Side-chain swaps in an antibody against a DUF2914 protein

The target is a bacterial DUF2914 domain-containing protein: MSCTRVGLADTEKNTLKLVHAVMCEEIENYLPVYPAVVFSIAQEKIICFTTFDPVPETMDIFHKWYKRDHLVSLAKLTLKPPKWSSFSSMQLRNLDKGPWRVDIENADGLILKTLRFSISD

The starting antibody Fv, numbered sequentially along each chain: VH: QVQLVQSGAEVKKPGASVKVSCKGSGYTFTDYYMHWVRQAPGQRLEWIGEIDAEDGETKYNQKFKGRVTLTVDISASTAYMELSSLRSEDTAVYYCARLADLYSLAIWGQGTLVTVSS VL: DVVMTQSPLSLPVTPGEPASISCRSSQSLSDSNGVSYLNWYLQKPGQSPQLLIYGVSTRASGVPDRFSGSGSGTDFTLKISRVEAEDVGVYYCMQGLDYPDTFGQGTKVEIK

In silico complex, binder last:
């Protein structure tokens, strides 16, 4: 049910929506480059890239980086209307091989998407 | 509920080896890294190494490289630390500890005193 | 190796009064996302260490809210708002950013 007094778009079109999420090696011109699901340990940095469209209001989301089931890092990313791309990255330490994931969460802790990947020789 | 139970105290002579066990219960053993830490009398805690309980991959503090071996027995839910070529300065309480969030060590064994004396 | 330096090394306290422990690292403990890998442990007399605080300020399960952590970069603080008799023991900071993991010297808290 729309709550607008002036006939603006309904509330479903104003809901935060994740439209793109990928793990990649680089960012060029605000776009992810060399997306993958297996990365070499020699790649010193790995990136999680997300795009939200629409973004209804200034708000936060999180990239939570896990190795197996243990939280290793998290990034708080502030989104601004009407559309926002952002990224977080991890520098890879020696011997950080194995299965990883990034959970993309809203401010309430709801997981919007999980990106699984691995790091190998 | 979640517990790490270590083997009992050991007395060794210089040049010998010791193998300390750490049995995990109350959780899925292969889901977690196991760390080993020691504490000599009156001294700070000292990290020895870690082992991935699923595939046995290890990292060691370079101070102990060549003398320490970490292993696991998945079927027994047990991790082991073996230290060879013992010296008197290896006298310490040895702890196992399970890795948790942000590289913290949330669950610790009760400790195993290893005494090295002539 | 990252050197962790605590002060004071001995901290006698009166029950009910606050306590504060400082920990300094020889290099920043922050990753590229701004997370700092600084953890605090308490070793009570005759016991194994127990995790108090991880990630600078997050209390471990079951840790009373009189314990709080703060800091960033290379300077970190553990505070106990009102010390109780059960809080006696040696407090250690630990960094988990770079191998090997390293601990501070410890701060012995005791009732005077």
């Amino acid at each position: 049910m729309s709550c607008t007094r002036v006939g603006l778009a309904d509330t479903e079109k104003n809901t935060l929506k994740l439209v793109h999420a990928v793990m990649c090696e680089e960012i060029e011109n605000y776009l992810p480059v060399y997306p993958a699901v297996v990365f070499s340990i020699a790649q010193e940095k790995i990136i999680c890239f997300t795009t939200f469209d629409p973004v209804p209001e200034t708000m936060d989301i999180f990239h939570k980086w896990y190795k197996r089931d243990h939280l290793v890092s998290l990034a708080k990313l502030t989104l601004k209307p009407p559309k926002w791309s952002s990224f977080s990255s991890m520098q890879l330490r020696n011997l950080d091989k194995g299965p990883w994931r990034v959970d993309i969460e809203n401010a309430d802790g709801l997981i919007l998407k999980t990106l699984r990947f691995s790091i190998s020789d | 509920q979640v517990q790490l139970v270590q083997s009992g105290a050991e007395v060794k002579k210089p040049g010998a080896s010791v193998k300390v066990s750490c049995k995990g219960s109350g959780y899925t053993f292969t889901d977690y890294y196991m760390h080993w830490v020691r504490q000599a009398p009156g001294q700070r805690l000292e990290w020895i190494g870690e082992i991935d309980a699923e595939d046995g991959e290890t990292k060691y503090n370079q101070k102990f490289k060549g003398r320490v071996t970490l292993t696991v027995d998945i079927s027994a839910s047990t991790a082991y630390m073996e230290l060879s070529s013992l010296r008197s300065e290896d006298t310490a309480v040895y702890y196992c500890a399970r890795l948790a969030d942000l590289y913290s060590l949330a669950i610790w064994g009760q400790g195993t005193l290893v005494t090295v004396s002539s | 190796d990252v050197v962790m330096t605590q002060s004071p090394l001995s901290l006698p306290v009166t029950p009910g009064e606050p306590a504060s422990i400082s920990c300094r690292s020889s290099q920043s403990l922050s990753d590229s996302n701004g997370v700092s890998y600084l953890n605090w442990y308490l070793q009570k007399p005759g016991q194994s260490p127990q995790l108090l605080i991880y990630g600078v300020s997050t209390r471990a399960s079951g840790v009373p809210d009189r314990f709080s952590g703060s800091g960033s970069g290379t300077d970190f603080t553990l505070k106990i708002s009102r010390v109780e008799a059960e809080d006696v023991g040696v407090y250690y900071c630990m960094q988990g950013l770079d191998y090997p993991d390293t601990f501070g010297q410890g701060t012995k808290v005791e009732i005077k």

Every structure and binding outcome here is a computed prediction rather than a measurement.

Problem. The first variant combines heavy-chain D55Y and D101G. D55 only grazes target R68, while D101 rests against target L71 and hydrogen-bonds to its backbone. Is this variant predicted to outperform the starting design, our incumbent?

Solution. No, its predicted binding is far worse. It cannot be placed reliably on the target, so its contacts are unknown. Glycine cannot make the aspartate's side-chain hydrogen bond and may loosen the loop, but either swap could be responsible.

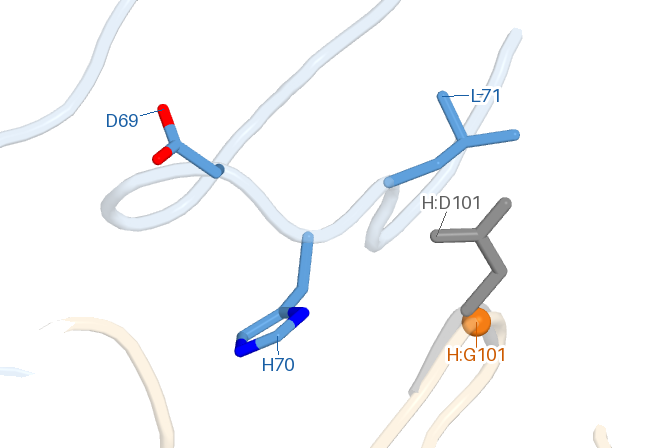
Heavy-chain D101G, overlaid on the earlier pose near target D69, H70 and L71, with the old side chain gray, the new one orange and target residues blue. The close-ups each come from a single predicted structure, whose polar contacts are dashed; the text follows the consensus of the predictions, so the two can differ.

Problem. Heavy-chain K59 lies against target L95, and heavy-chain L99 just brushes target H70. Can K59L together with L99Y be regarded as beneficial?

Solution. No, the pair is predicted to be highly detrimental. Again no trustworthy bound arrangement emerges. Tyrosine may be too bulky here, or the lysine may be missed; the two effects cannot be separated.

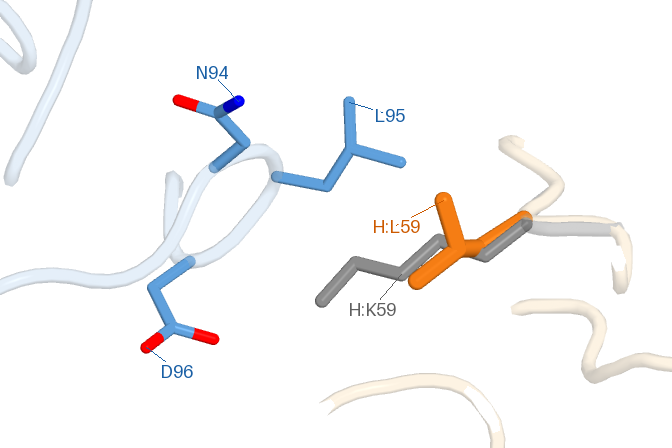
Heavy-chain K59L, overlaid on the earlier pose near target N94, L95 and D96.

Problem. Light-chain N33, in CDR-L1, touches target A75 and hydrogen-bonds to target S73 and the backbone of target S89. How does N33Q affect the favorability of binding?

Solution. Computed favorability drops sharply. Glutamine bonds to target S73 and S88 and touches target L74 and A75, but the S89 backbone bond disappears, and light-chain V35 loses contact with target S73. The amide chemistry is unchanged, which suggests that this site needs asparagine's shorter reach.

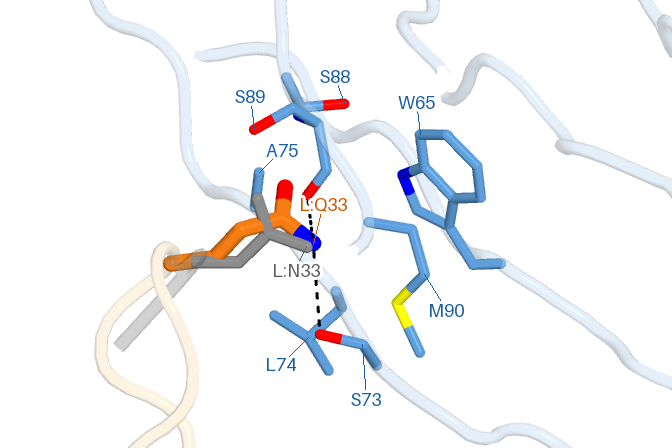
Light-chain N33Q among target S73, L74, A75, S88 and S89.

Problem. Light-chain L97, in CDR-L3, hydrogen-bonds through its backbone to target R93. How should the L97F variant rank against the incumbent?

Solution. Level in predicted binding, so the incumbent stays. Phenylalanine only skims R93, and heavy-chain Y32 loses contact with target H70. The ring appears to add little, and the contacts do not explain why these losses are tolerated.

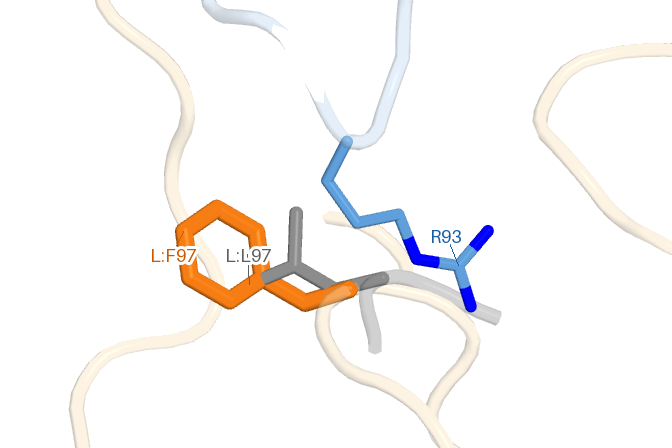
Light-chain L97F beside target R93.

Problem. Return to heavy-chain L99, in CDR-H3, and its faint contact with target H70. Is L99I positive, negative or null for affinity?

Solution. Null, by prediction, and the swap is not kept. Isoleucine makes equally little contact with H70. Elsewhere, heavy-chain Y33 gains contact with target L95 and a bond to its backbone, while heavy-chain E57 nears the similarly charged target D121. Reshaping a hydrophobic side chain that is hardly engaged probably changes little.

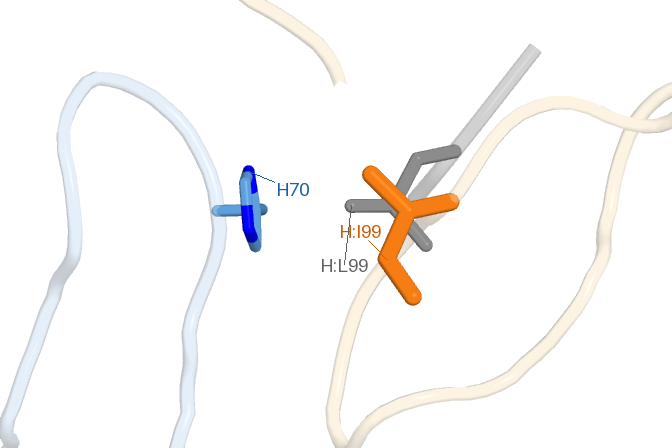
Heavy-chain L99I beside target H70.

Problem. Now give that same leucine's place, at the edge of target H70, to an acid. In your view, does heavy-chain L99E make the antibody stick better?

Solution. Yes, predicted binding improves, and this variant becomes the incumbent. Glutamate forms a salt bridge with target K67, and heavy-chain D31 no longer sits close to the like charge of target D69. Heavy-chain Y33 also engages target L95, but it does so with isoleucine to no net benefit. The likelier explanation is therefore the charge pairing, which leucine, isoleucine and tyrosine cannot offer.

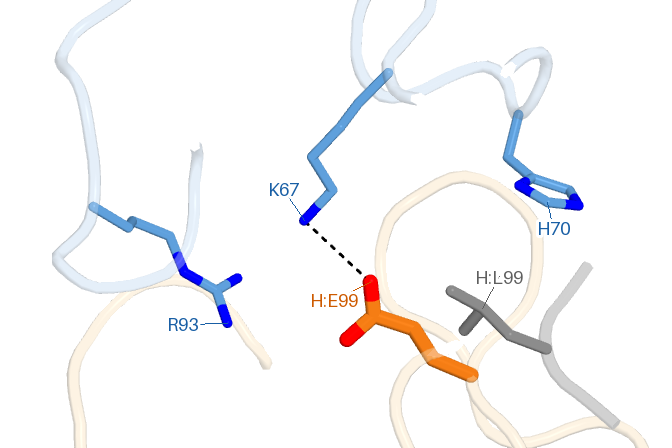
Heavy-chain L99E with target K67, H70 and R93.

Problem. Heavy-chain Y103, in CDR-H3, leans on target V72 and R93. Does the Y103W variant outperform the incumbent?

Solution. No, it is predicted to underperform. Tryptophan touches the same residues, so the contacts leave the decline unexplained. Perhaps the larger ring fits less comfortably.

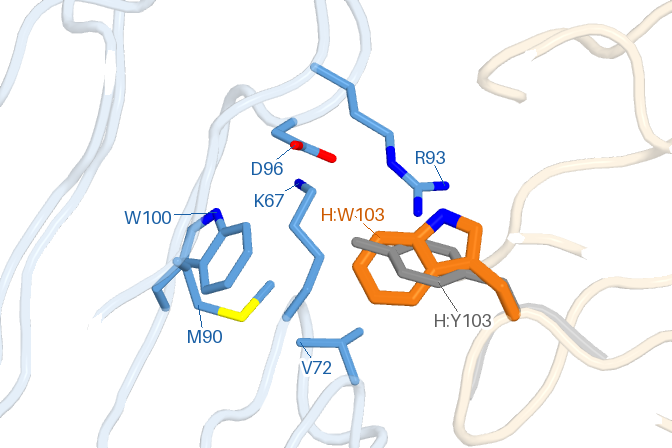
Heavy-chain Y103W with target V72, M90, R93 and D96.

Problem. Take the same tyrosine, still against target V72 and R93. Can heavy-chain Y103R be considered beneficial for engaging the target?

Solution. Yes, it is predicted to be beneficial, and it joins L99E in the incumbent. Arginine gives up V72 and lies against R93, bringing positive charges together, so the contacts offer no clear reason. Arginines can stack, however, and nearby acids such as target D96 might offset the repulsion. A flexible chain may also fit better than either ring.

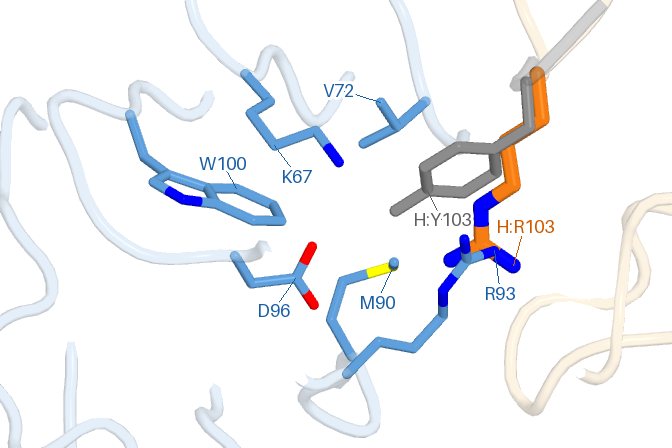
Heavy-chain Y103R with target V72, M90, R93 and D96.

Problem. Heavy-chain D55, in CDR-H2, now makes glancing contact with target K97. What does D55K do to the favorability of binding?

Solution. It falls steeply in the prediction. Lysine meets and hydrogen-bonds to target N94, and the antibody shifts. Heavy-chain Y33 and D52 find new partners, while heavy-chain Y32, Y33 and E50 lose their close fit with target H70, K67 and L95, respectively. This acidic loop faces a basic patch, so its negative charge probably helps position the antibody. The earlier variant containing D55Y is consistent with that reading.

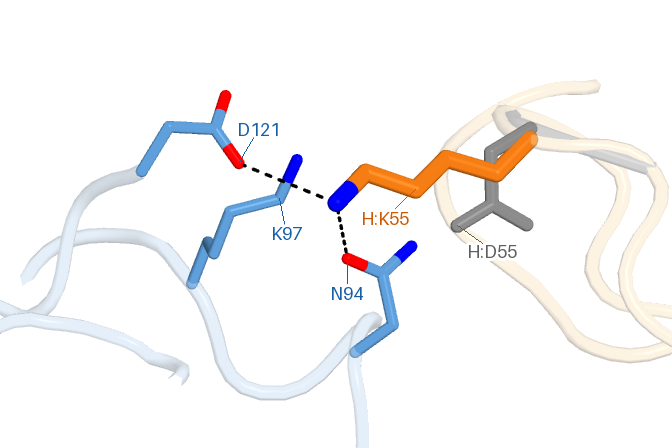
Heavy-chain D55K near target N94, K97 and D121, with the old binder overlaid on the new pose.

Problem. Light-chain S30, in CDR-L1, and light-chain D101, in CDR-L3, make no lasting contact with the target. Where should a variant with S30A and D101P rank?

Solution. Above the incumbent in predicted binding, so both swaps are carried forward. Neither new residue steadily touches the target. Yet target K67 gains a hydrogen bond with heavy-chain Y33 and a salt bridge with heavy-chain D52, while heavy-chain K59 leaves target L95 and light-chain G96 loses its backbone bond to target R93. An indirect effect on loop shape is plausible, though neither swap can be credited alone.

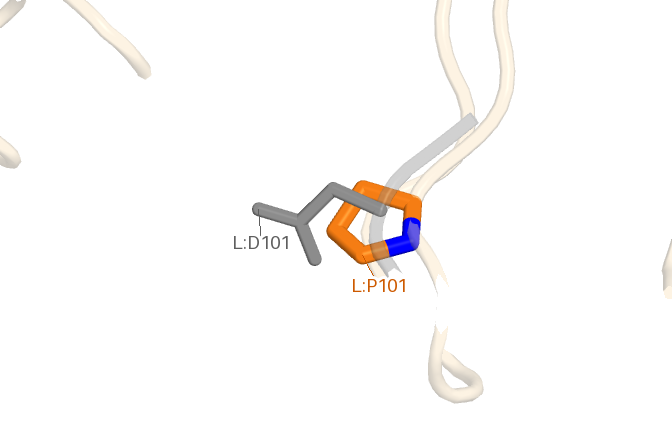
Light-chain D101P, with no target residue close enough to be drawn.

Problem. Heavy-chain T58, in CDR-H2, scarcely reaches target L95. Would you rate T58F positive, negative or null for affinity?

Solution. Null is the prediction, and threonine stays. Phenylalanine remains at the fringe of L95, and heavy-chain E57 stops resting against target K97. The ring presumably finds little surface to bury.

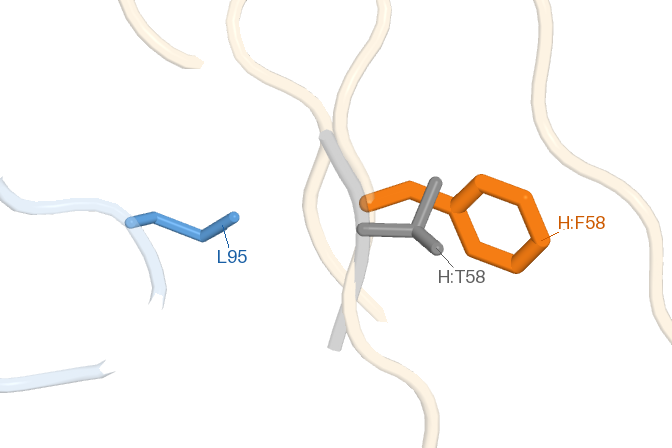
Heavy-chain T58F beside target L95.

Problem. Heavy-chain L102, in CDR-H3, nestles against target L71 and V72 and shares a backbone-to-backbone hydrogen bond with L71. Does L102F make the antibody hold on better?

Solution. No, modelled binding is far worse. Phenylalanine keeps those interactions and extends to target S73 and L74. However, heavy-chain Y33 and D52 lose their bonds to target K67, and heavy-chain E57 loses its fit against target K97 and nears the acidic target D121. The extra bulk may pry the neighboring polar contacts apart.

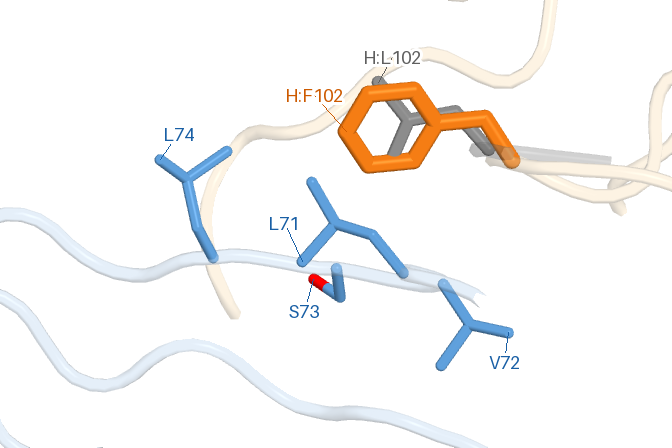
Heavy-chain L102F along target L71, V72, S73 and L74.

Problem. Light-chain S32 hydrogen-bonds to the backbone and side chain of target S89, and light-chain V35 covers target S73 and L74. Does a variant with S32R and V35I outperform the incumbent?

Solution. No, it is expected to bind less well. Isoleucine keeps valine's contacts. Arginine still touches S89, but trades its bonds there for one to target Q91 and approaches the positive target K45. Heavy-chain E57 again loses its fit against target K97. Lost bonds and repulsion are plausible causes, although V35I may contribute.

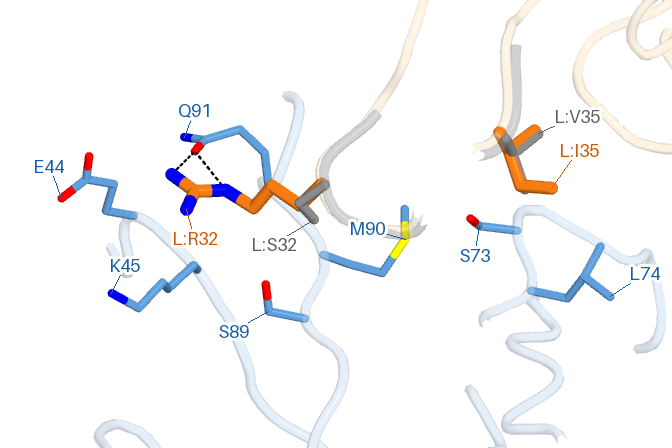
Light-chain S32R and V35I with target K45, S73, L74, S89 and Q91.

Problem. Light-chain Y99, in CDR-L3, lies against target R93 and hydrogen-bonds to it. Can Y99D be regarded as beneficial?

Solution. No, it is predicted to be severely detrimental, and the incumbent stands. Aspartate makes no stable target contact, though heavy-chain K59 regains target L95. Its charge suits arginine, but it is probably too short to reach, and it lacks the ring's broad face.

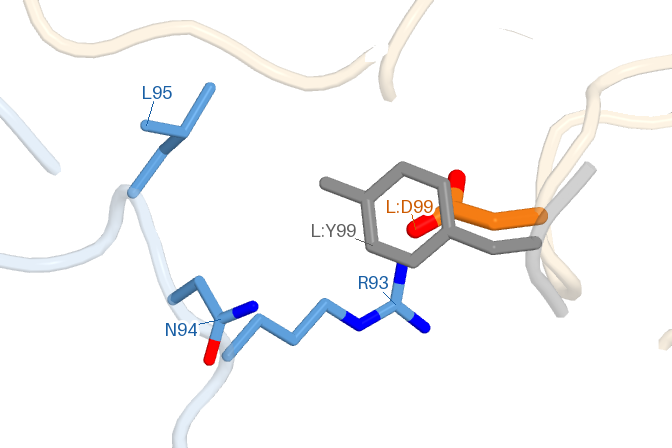
Light-chain Y99D near target R93, N94 and L95.

The best design carries heavy-chain L99E and Y103R with light-chain S30A and D101P. It is predicted to bind far better than the start, with a confidently modelled interface: VH: QVQLVQSGAEVKKPGASVKVSCKGSGYTFTDYYMHWVRQAPGQRLEWIGEIDAEDGETKYNQKFKGRVTLTVDISASTAYMELSSLRSEDTAVYYCAREADLRSLAIWGQGTLVTVSS VL: DVVMTQSPLSLPVTPGEPASISCRSSQSLADSNGVSYLNWYLQKPGQSPQLLIYGVSTRASGVPDRFSGSGSGTDFTLKISRVEAEDVGVYYCMQGLDYPPTFGQGTKVEIK

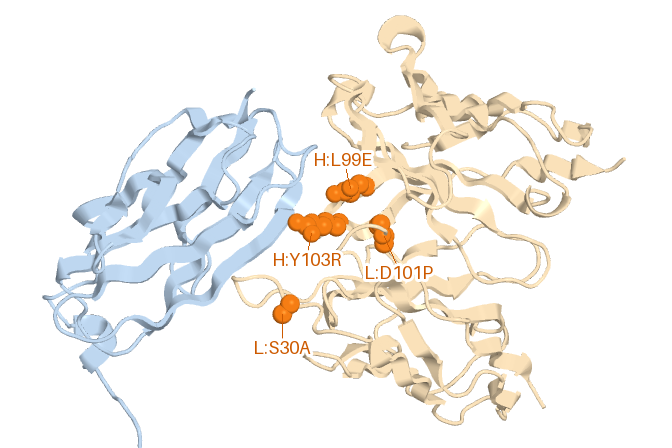
The final complex, with the target pale blue, the binder pale orange and side chains that differ from the start as orange spheres.

What, then, does this target want? The predictions favor acids facing its basic residues: heavy-chain D52 and E54 at the target's K67 and R68 patch, heavy-chain E57 at target K97, and heavy-chain E50 at target R93. They also favor glutamate at heavy-chain 99, although its salt bridge is not evident in the final model. Heavy-chain Y32 and Y33 supply rings against target H70 and L95.

Along target L71 to A75 and at target S89, they favor modest side chains and well-placed hydrogen bonds, from heavy-chain D101 and L102 and light-chain D31, S32, N33 and V35, supported by light-chain Y37. Around target R93, they prefer tyrosine at light-chain 99 and arginine at heavy-chain 103. Away from direct contact, they favor light-chain A30 and P101, tested only as a pair.

The predictions argue against a positive charge at heavy-chain 55, phenylalanine at heavy-chain 102, tryptophan at heavy-chain 103, a longer amide at light-chain 33 and a short acid at light-chain 99. A swap that gains local contacts can still weaken predicted binding, so check what it displaces elsewhere.